The target is TATA-box-binding protein B: MSTLADTIHIENVVASSDLGQELALDQLSTDLPGAEYNPEDFPGVVYRLQEPKSATLIFRSGKVVCTGAKSVDDVHEALGIVFGDIRELGIDVTSNPPIEVQNIVSSASLEQSLNLNAIAIGLGLEQIEYEPEQFPGLVYRLDDPDVVVLLFGSGKLVITGGQNPDEAEQALAHVQDRLTELGLLD

The starting antibody Fv, numbered sequentially along each chain, is: VH: QVQLQQSGPRLVRPSQTLSLTCAISGDLNALLGSAWSWIRQSPSRGLEWLGRTLIAFEVYNDYAVSVKSRITVNPDTSRNQFTLQLNSVTPEDTALYYCARLDLVTRAFDIWGQGTLVTVSS VL: QSALTQPASVSGSPGQSITISCTGTSSDVKRLDDVSWYQQHPDKAPKVLLYEVSERPSGVSSRFSGSKSGNTASLTISGLQAEDQADYHCSSASLSSPVVFGGGTKLTVL

Here is the predicted structure of the unmutated complex.
Amino acid sequence: MSTLADTIHIENVVASSDLGQELALDQLSTDLPGAEYNPEDFPGVVYRLQEPKSATLIFRSGKVVCTGAKSVDDVHEALGIVFGDIRELGIDVTSNPPIEVQNIVSSASLEQSLNLNAIAIGLGLEQIEYEPEQFPGLVYRLDDPDVVVLLFGSGKLVITGGQNPDEAEQALAHVQDRLTELGLLD
Amino acid sequence: QVQLQQSGPRLVRPSQTLSLTCAISGDLNALLGSAWSWIRQSPSRGLEWLGRTLIAFEVYNDYAVSVKSRITVNPDTSRNQFTLQLNSVTPEDTALYYCARLDLVTRAFDIWGQGTLVTVSS
Amino acid sequence: QSALTQPASVSGSPGQSITISCTGTSSDVKRLDDVSWYQQHPDKAPKVLLYEVSERPSGVSSRFSGSKSGNTASLTISGLQAEDQADYHCSSASLSSPVVFGGGTKLTVL
Repeated sequence: MSTLADTIHIENVVASSDLGQELALDQLSTDLPGAEYNPEDFPGVVYRLQEPKSATLIFRSGKVVCTGAKSVDDVHEALGIVFGDIRELGIDVTSNPPIEVQNIVSSASLEQSLNLNAIAIGLGLEQIEYEPEQFPGLVYRLDDPDVVVLLFGSGKLVITGGQNPDEAEQALAHVQDRLTELGLLD
Repeated sequence: QVQLQQSGPRLVRPSQTLSLTCAISGDLNALLGSAWSWIRQSPSRGLEWLGRTLIAFEVYNDYAVSVKSRITVNPDTSRNQFTLQLNSVTPEDTALYYCARLDLVTRAFDIWGQGTLVTVSS
Repeated sequence: QSALTQPASVSGSPGQSITISCTGTSSDVKRLDDVSWYQQHPDKAPKVLLYEVSERPSGVSSRFSGSKSGNTASLTISGLQAEDQADYHCSSASLSSPVVFGGGTKLTVL
């Protein structure tokens, strides 16, 4: 259980927030060093940070999306930096804007090859989608946690749809337990 | 890792609409904060970016100038996929079509579909 | 729309090093700061080798390295192996600029 949990790696965290006011994006992009804005290509300002590595999309409405973070702590840190940089320009950013984690994508491994056909039969067709001619992975939708697990023949997993970092570990444990009960894991 | 699976017809007649689908592993909300593109490849032109969709608070699309008058890219959240429609095709649209993800941090296309060879001929 | 120029083909023997160039116009000097490189084997999709000139994704061999001087980016493959025989593409892409690809380079391992 805990040994396989060490295989979990957060690949991406996406979070949103709201600065609480409309923004003059032309001026903002001029005033934020390294910010990019070309409304013919994309209507928001793209503001990338080196540490933590991330990209924040800043829209005219004051709404923001931060992507590319490798942890929930990092996405909070990144947005805190972005808010601070904008405040230093004299823009009245809402105090302590709420940050909502929208999605966490994680990878993990069962560290053994899987027979996806046998797993599809064992889990039951109501809980899974497996169409290998359309997609090589087995799609396993969980209710608790409310995430989607993609299983691959190599034993690798992708866990997506989570909003809480604990959900990847819970999903991995669930899958491990179910496959062990079915005699499909060593 | 997120994976992409393509589907659609392989033969299209001139003047018709080319339609392709790219199915994305997992929840379509995983699209938030990435740009999802169509890229085609032919011996004469190499790799050619056609357009993209990005989902944030709204759907944001952008298209290459060369096809802008004929192209539509749409996400389909109910099916966890996005589509390409290219109108009024000619034999010069014959190509191997890929869907791909642009990672906004690295600015690289780090995930690609398997490719669909589309032939435009009578 | 800018194009990136690559040699049509290069060749090398096992164990040697080879370099593939990707050249833009003088207006492309800054845009090549985010150049990425892709390896494509026959009948397979491209796979990213490098991004931001020289950064390697996890799992990509250190035999692949990148550099940039002016309006020319370069991919270097050291210790050439038979499985390196493939097509190689450079690209510059972002949300805030037009996406461009190089014409591609066929690498033959002799």

Every structure and outcome described here is a prediction, and none comes from measurement.

The first mutant, heavy-chain R107Y in CDR-H3, scores far above the starting design and becomes the baseline. Arginine forms a salt bridge with target E36 but also lies close to the positive charge of target R48. Tyrosine hydrogen-bonds to E36 and rests against both residues. Nearby, light-chain D34 gains a salt bridge with target R48, while approaching the like charge of target E36, and light-chain S96 gains a hydrogen bond to that glutamate. The benefit probably comes from relieving repulsion at R48 while still giving E36 a polar partner.

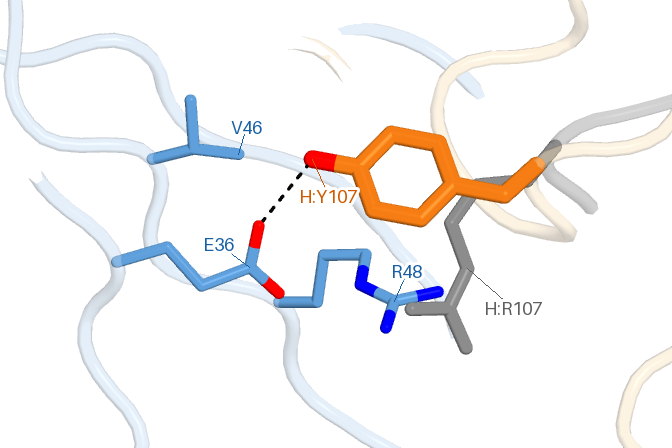
Heavy-chain R107Y is shown with the old side chain in gray, the new one in orange, and target E36, V46 and R48 in blue. In every panel, a dashed line is a polar contact in that particular model; only those that persist from model to model count as bonds in the text.

Heavy-chain R52K, in CDR-H2, scores level with the baseline and is not kept. Arginine donates a hydrogen bond to the backbone of target D41, which the shorter lysine only grazes. Hydrogen bonds from light-chain S96 and S97 to target E36, N38 and D41 also disappear, suggesting that these polar links contribute little.

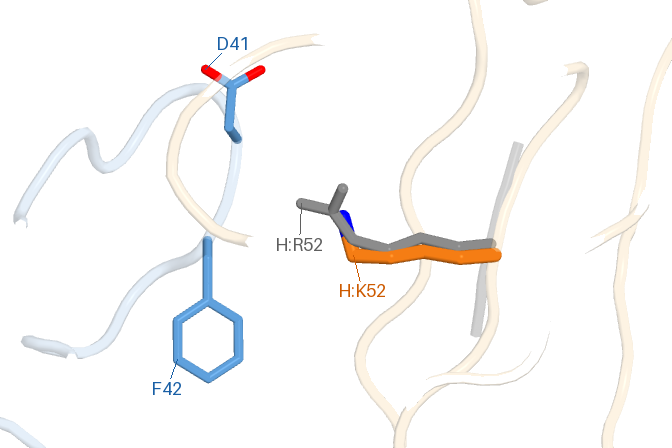
Heavy-chain R52K is shown with target D41 and F42.

The CDR-H1 replacement heavy-chain G33Y scores above the baseline and is carried forward alongside R107Y. Glycine, having no side chain, makes only a glancing contact with target T67. Tyrosine lies against V14, V65 and Q102 on the target's strands, and heavy-chain N29 gains a hydrogen bond to target N103. In exchange, heavy-chain L32 leaves target V14 and Q102, and heavy-chain Q5 stops packing against target Q134. Covering the nonpolar valines from position 33 is a plausible source of the gain.

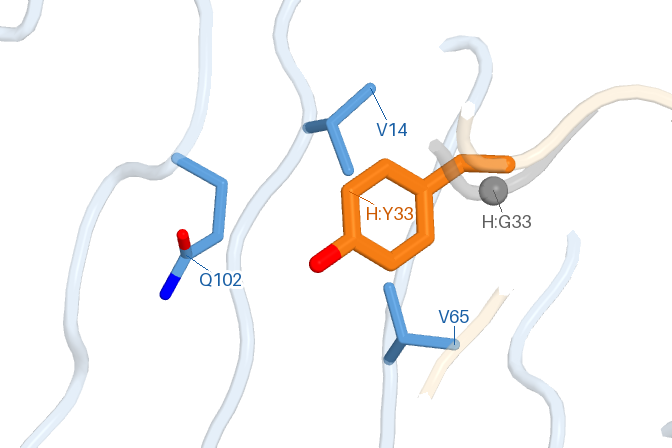
Heavy-chain G33Y is shown with target V14, V65 and Q102.

With heavy-chain A56W in CDR-H2, the design scores far below the new baseline, so alanine stays. Its methyl group sits against target F59, whereas tryptophan lies across target V14, L57, V65 and T67. Heavy-chain Y33 loses target V65 and meets N103, and heavy-chain D27 and N29 also alter their contacts. The large indole appears to compete for a surface that Y33 already covers: a side chain can touch more of the target and still disturb its neighbours.

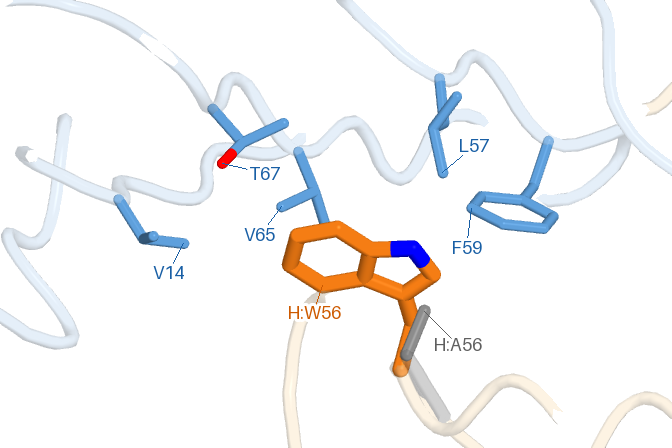
Heavy-chain A56W is shown with target V14, L57, F59, V65 and T67.

Heavy-chain S34T scores about the same as the baseline and is set aside. Neither serine nor threonine makes a lasting contact with the target from this CDR-H1 position, so the added methyl group presumably has nothing to engage.

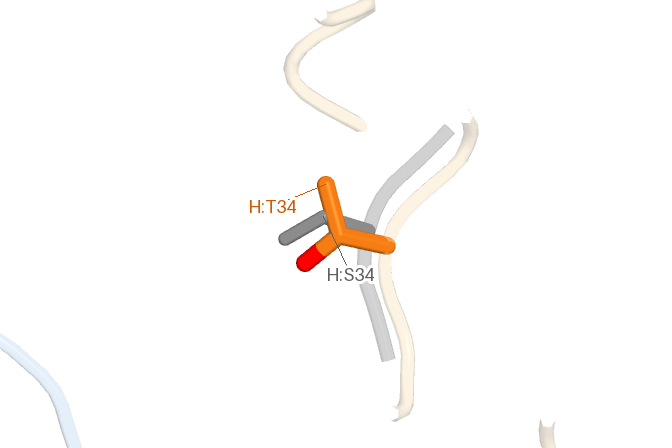
Heavy-chain S34T is shown with no target residue near enough to draw.

Heavy-chain D27E, also in CDR-H1, scores on a par with the baseline, which keeps aspartate. The longer acid trades contact with target T160 for contact with target V105, and heavy-chain N29 loses both its hydrogen bond and its packing with target N103. Either these changes offset one another or the link to N103 matters little.

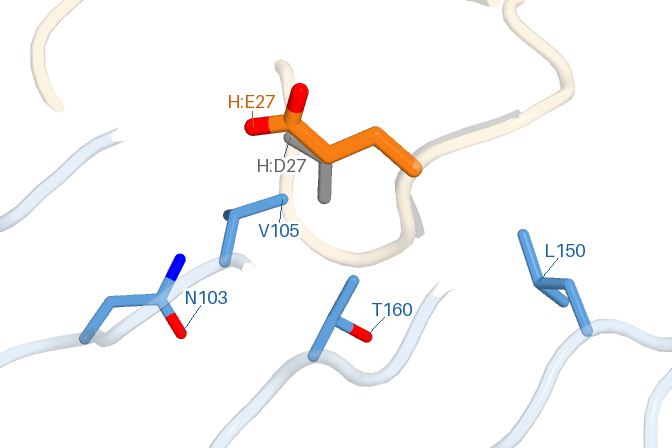
Heavy-chain D27E is shown with target N103, V105, L150 and T160.

In CDR-L3, light-chain S97G scores neither above nor below the baseline and is not adopted. Serine hardly reaches target D41, while glycine hydrogen-bonds to it through the backbone. Glycine's flexibility may ease that approach, but the bond brings no evident advantage.

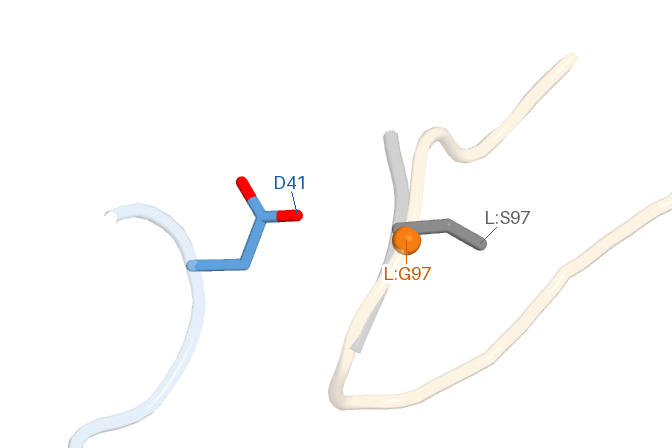
Light-chain S97G is shown with target D41.

The heavy-chain L28F mutant scores much as the baseline does, and leucine remains in CDR-H1. Leucine touches target V148, and phenylalanine extends the contact to target V139 and L150. Both side chains suit this hydrophobic stretch of sheet, and the contacts do not explain why the wider coverage earns nothing.

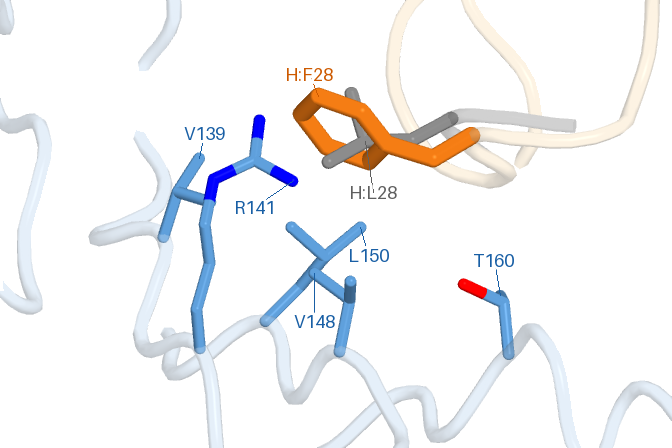
Heavy-chain L28F is shown with target V139, R141, V148, L150 and T160.

Heavy-chain R52Q, in CDR-H2, scores even with the baseline and is dropped. Glutamine gives up arginine's hydrogen bond to the target D41 backbone and finds no stable contact of its own. Heavy-chain L54 loses target F42, while the backbone of light-chain S96 gains a hydrogen bond to target N38. Together with the lysine mutant, this suggests that neither the hydrogen bond nor the positive charge of R52 is essential.

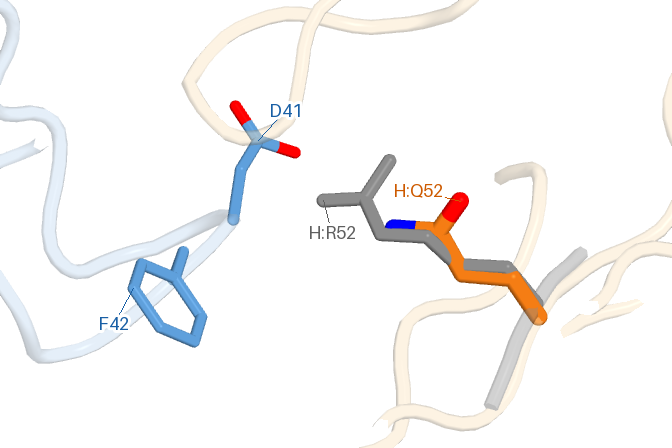
Heavy-chain R52Q is shown with target D41 and F42.

The CDR-H3 replacement heavy-chain T106S scores no differently from the baseline, so threonine stays. Both residues merely brush target R48. Although its neighbours in the loop engage the target closely, the threonine methyl group seems dispensable.

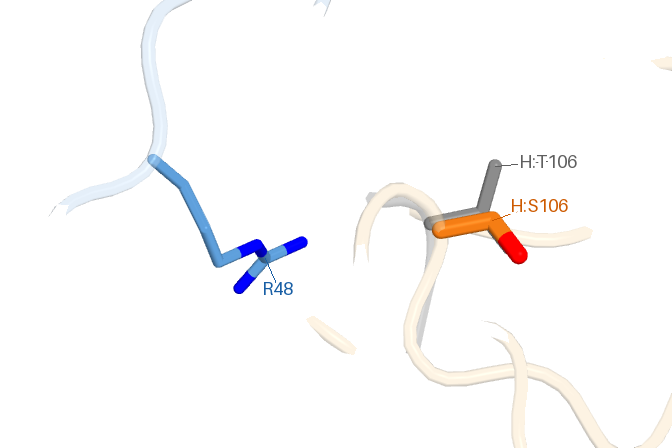
Heavy-chain T106S is shown with target R48.

Light-chain S96D, in CDR-L3, scores about level with the baseline and is not retained. Serine rests against target E36. Aspartate keeps that contact, adds target Y37 and makes a backbone hydrogen bond to target N38, but it also puts a negative charge beside E36. The repulsion may cancel whatever the new contacts offer.

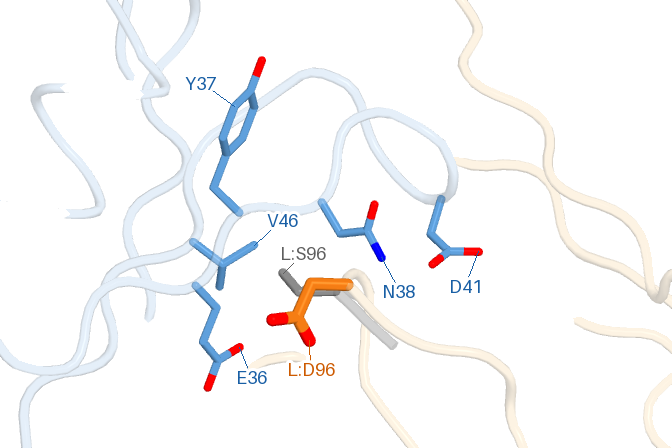
Light-chain S96D is shown with target E36, Y37, N38, D41 and V46.

Heavy-chain V105M, in CDR-H3, scores far below the baseline and is discarded. Valine fits against target K53 and S54 while its backbone hydrogen-bonds to target R48. Methionine preserves all of this and also reaches target G68. Heavy-chain N29 loses its hydrogen bond to target N103, but D27E loses the same bond without penalty, so the contacts do not account for the fall. Possibly the compact, beta-branched valine steadies the loop in a way that a long, flexible side chain cannot.

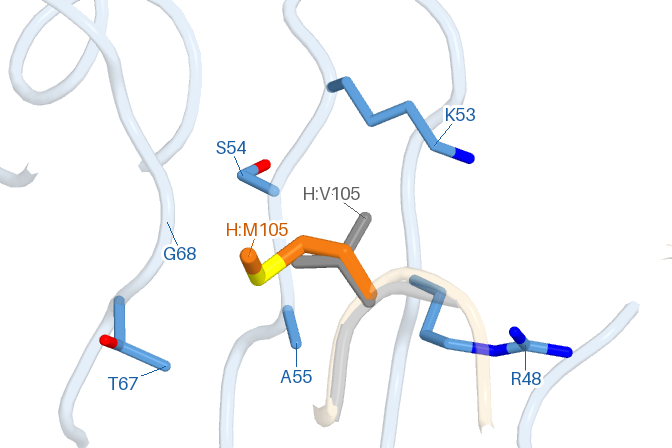
Heavy-chain V105M is shown with target R48, K53, S54, A55, T67 and G68.

With heavy-chain Y33L in CDR-H1, the design scores about the same as the baseline, and tyrosine is kept. Leucine still covers target V14 and V65 and touches T67 in place of Q102. Elsewhere, heavy-chain D27 switches from packing to hydrogen bonding with target T160, and heavy-chain L54 loses target F42 and L57. Since leucine matches tyrosine and tyrosine scores above glycine, the useful feature is probably nonpolar bulk over the valines, with no special need for a ring or hydroxyl.

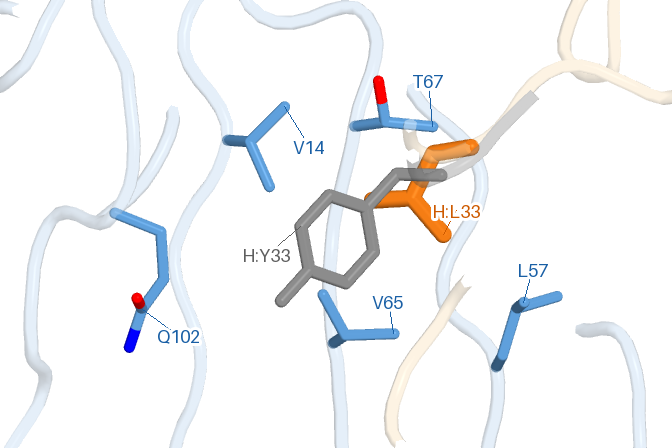
Heavy-chain Y33L is shown with target V14, L57, V65, T67 and Q102.

Heavy-chain F57L, in CDR-H2, scores on a par with the baseline and is not taken up. Phenylalanine spreads over target S16, F59, K63, V64 and V65, of which leucine retains only F59 and K63. Heavy-chain L54 also parts from target L57. The smaller footprint seems sufficient, so broad contact need not make a residue irreplaceable.

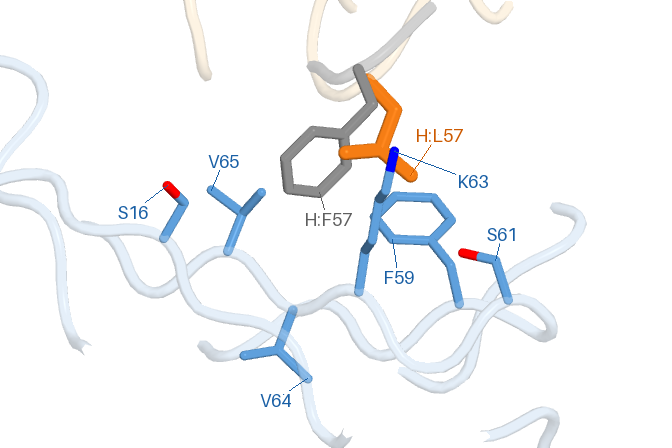
Heavy-chain F57L is shown with target S16, F59, S61, K63, V64 and V65.

The light-chain P98H mutant scores even with the baseline, leaving proline in CDR-L3. Proline scarcely meets target D41, whereas histidine hydrogen-bonds to it, and light-chain S96 gains a backbone hydrogen bond to target N38. Polar bonds to this target loop may yield little because water can satisfy the same groups.

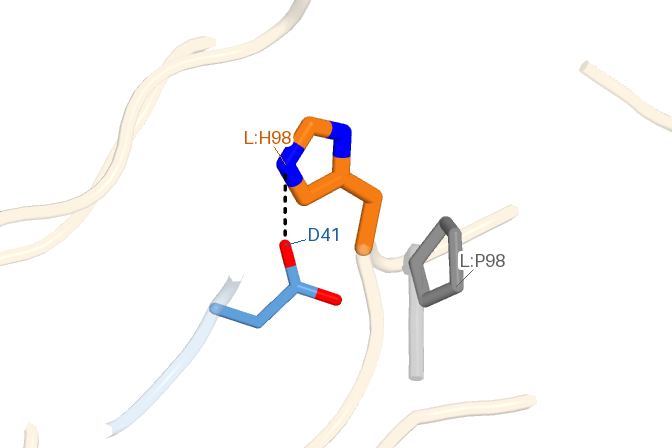
Light-chain P98H is shown with target D41.

Heavy-chain L54T, in CDR-H2, scores much like the baseline and is not carried forward. Leucine lies against target F42 and L57, while the smaller, more polar threonine reaches only F42. Heavy-chain R52 loses its hydrogen bond to target D41 as light-chain P98 settles against that residue, and light-chain S96 exchanges packing with target E36 for a backbone hydrogen bond to N38. The interface appears to absorb the change through small adjustments.

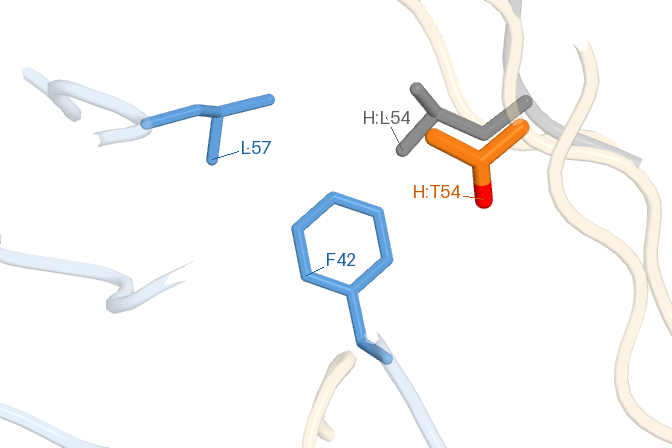
Heavy-chain L54T is shown with target F42 and L57.

The best design overall is heavy-chain G33Y/R107Y, which scores far above the starting design and has a confidently predicted interface.

Its sequence is: VH: QVQLQQSGPRLVRPSQTLSLTCAISGDLNALLYSAWSWIRQSPSRGLEWLGRTLIAFEVYNDYAVSVKSRITVNPDTSRNQFTLQLNSVTPEDTALYYCARLDLVTYAFDIWGQGTLVTVSS VL: QSALTQPASVSGSPGQSITISCTGTSSDVKRLDDVSWYQQHPDKAPKVLLYEVSERPSGVSSRFSGSKSGNTASLTISGLQAEDQADYHCSSASLSSPVVFGGGTKLTVL

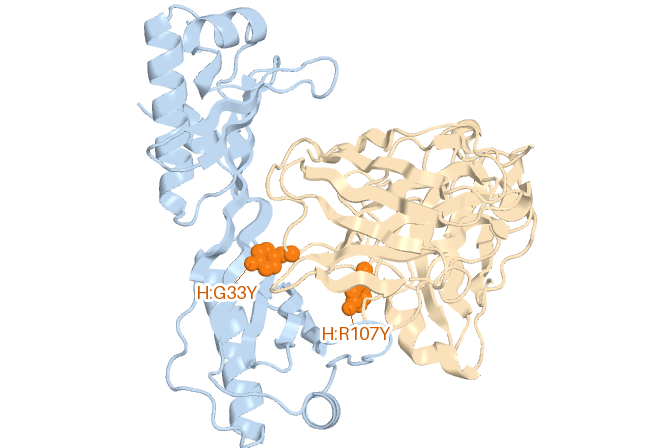
The whole final complex is shown with the target in pale blue, the binder in pale orange and the side chains of heavy-chain G33Y/R107Y as orange spheres.

The predictions favor a binder that covers the nonpolar face of the target's strands and respects the charges beside it. At heavy-chain 107 they prefer neutral tyrosine to arginine, apparently because it can hydrogen-bond to target E36 without repelling target R48. Light-chain D34 and E52 supply acidic partners for R48, with E52 also pairing with target K53. At heavy-chain 33 they favor a substantial, largely nonpolar side chain, tyrosine or leucine, over target V14 and V65. Heavy-chain L54, F57, Y60 and L104 and light-chain L95 provide further packing around target F42, V46, L57 and F59. Of these, only positions 54 and 57 are varied, and each tolerates a smaller residue.

The replacements to avoid, for the sake of predicted binding, are tryptophan at heavy-chain 56 and methionine at heavy-chain 105, where compact alanine and valine score far above them. Extra hydrogen bonds to the target loop around N38 and D41 bring no evident gain, nor does wider coverage near target V148. The predictions thus seem to reward added bulk only at particular positions, and only where it fits with the rest of the interface.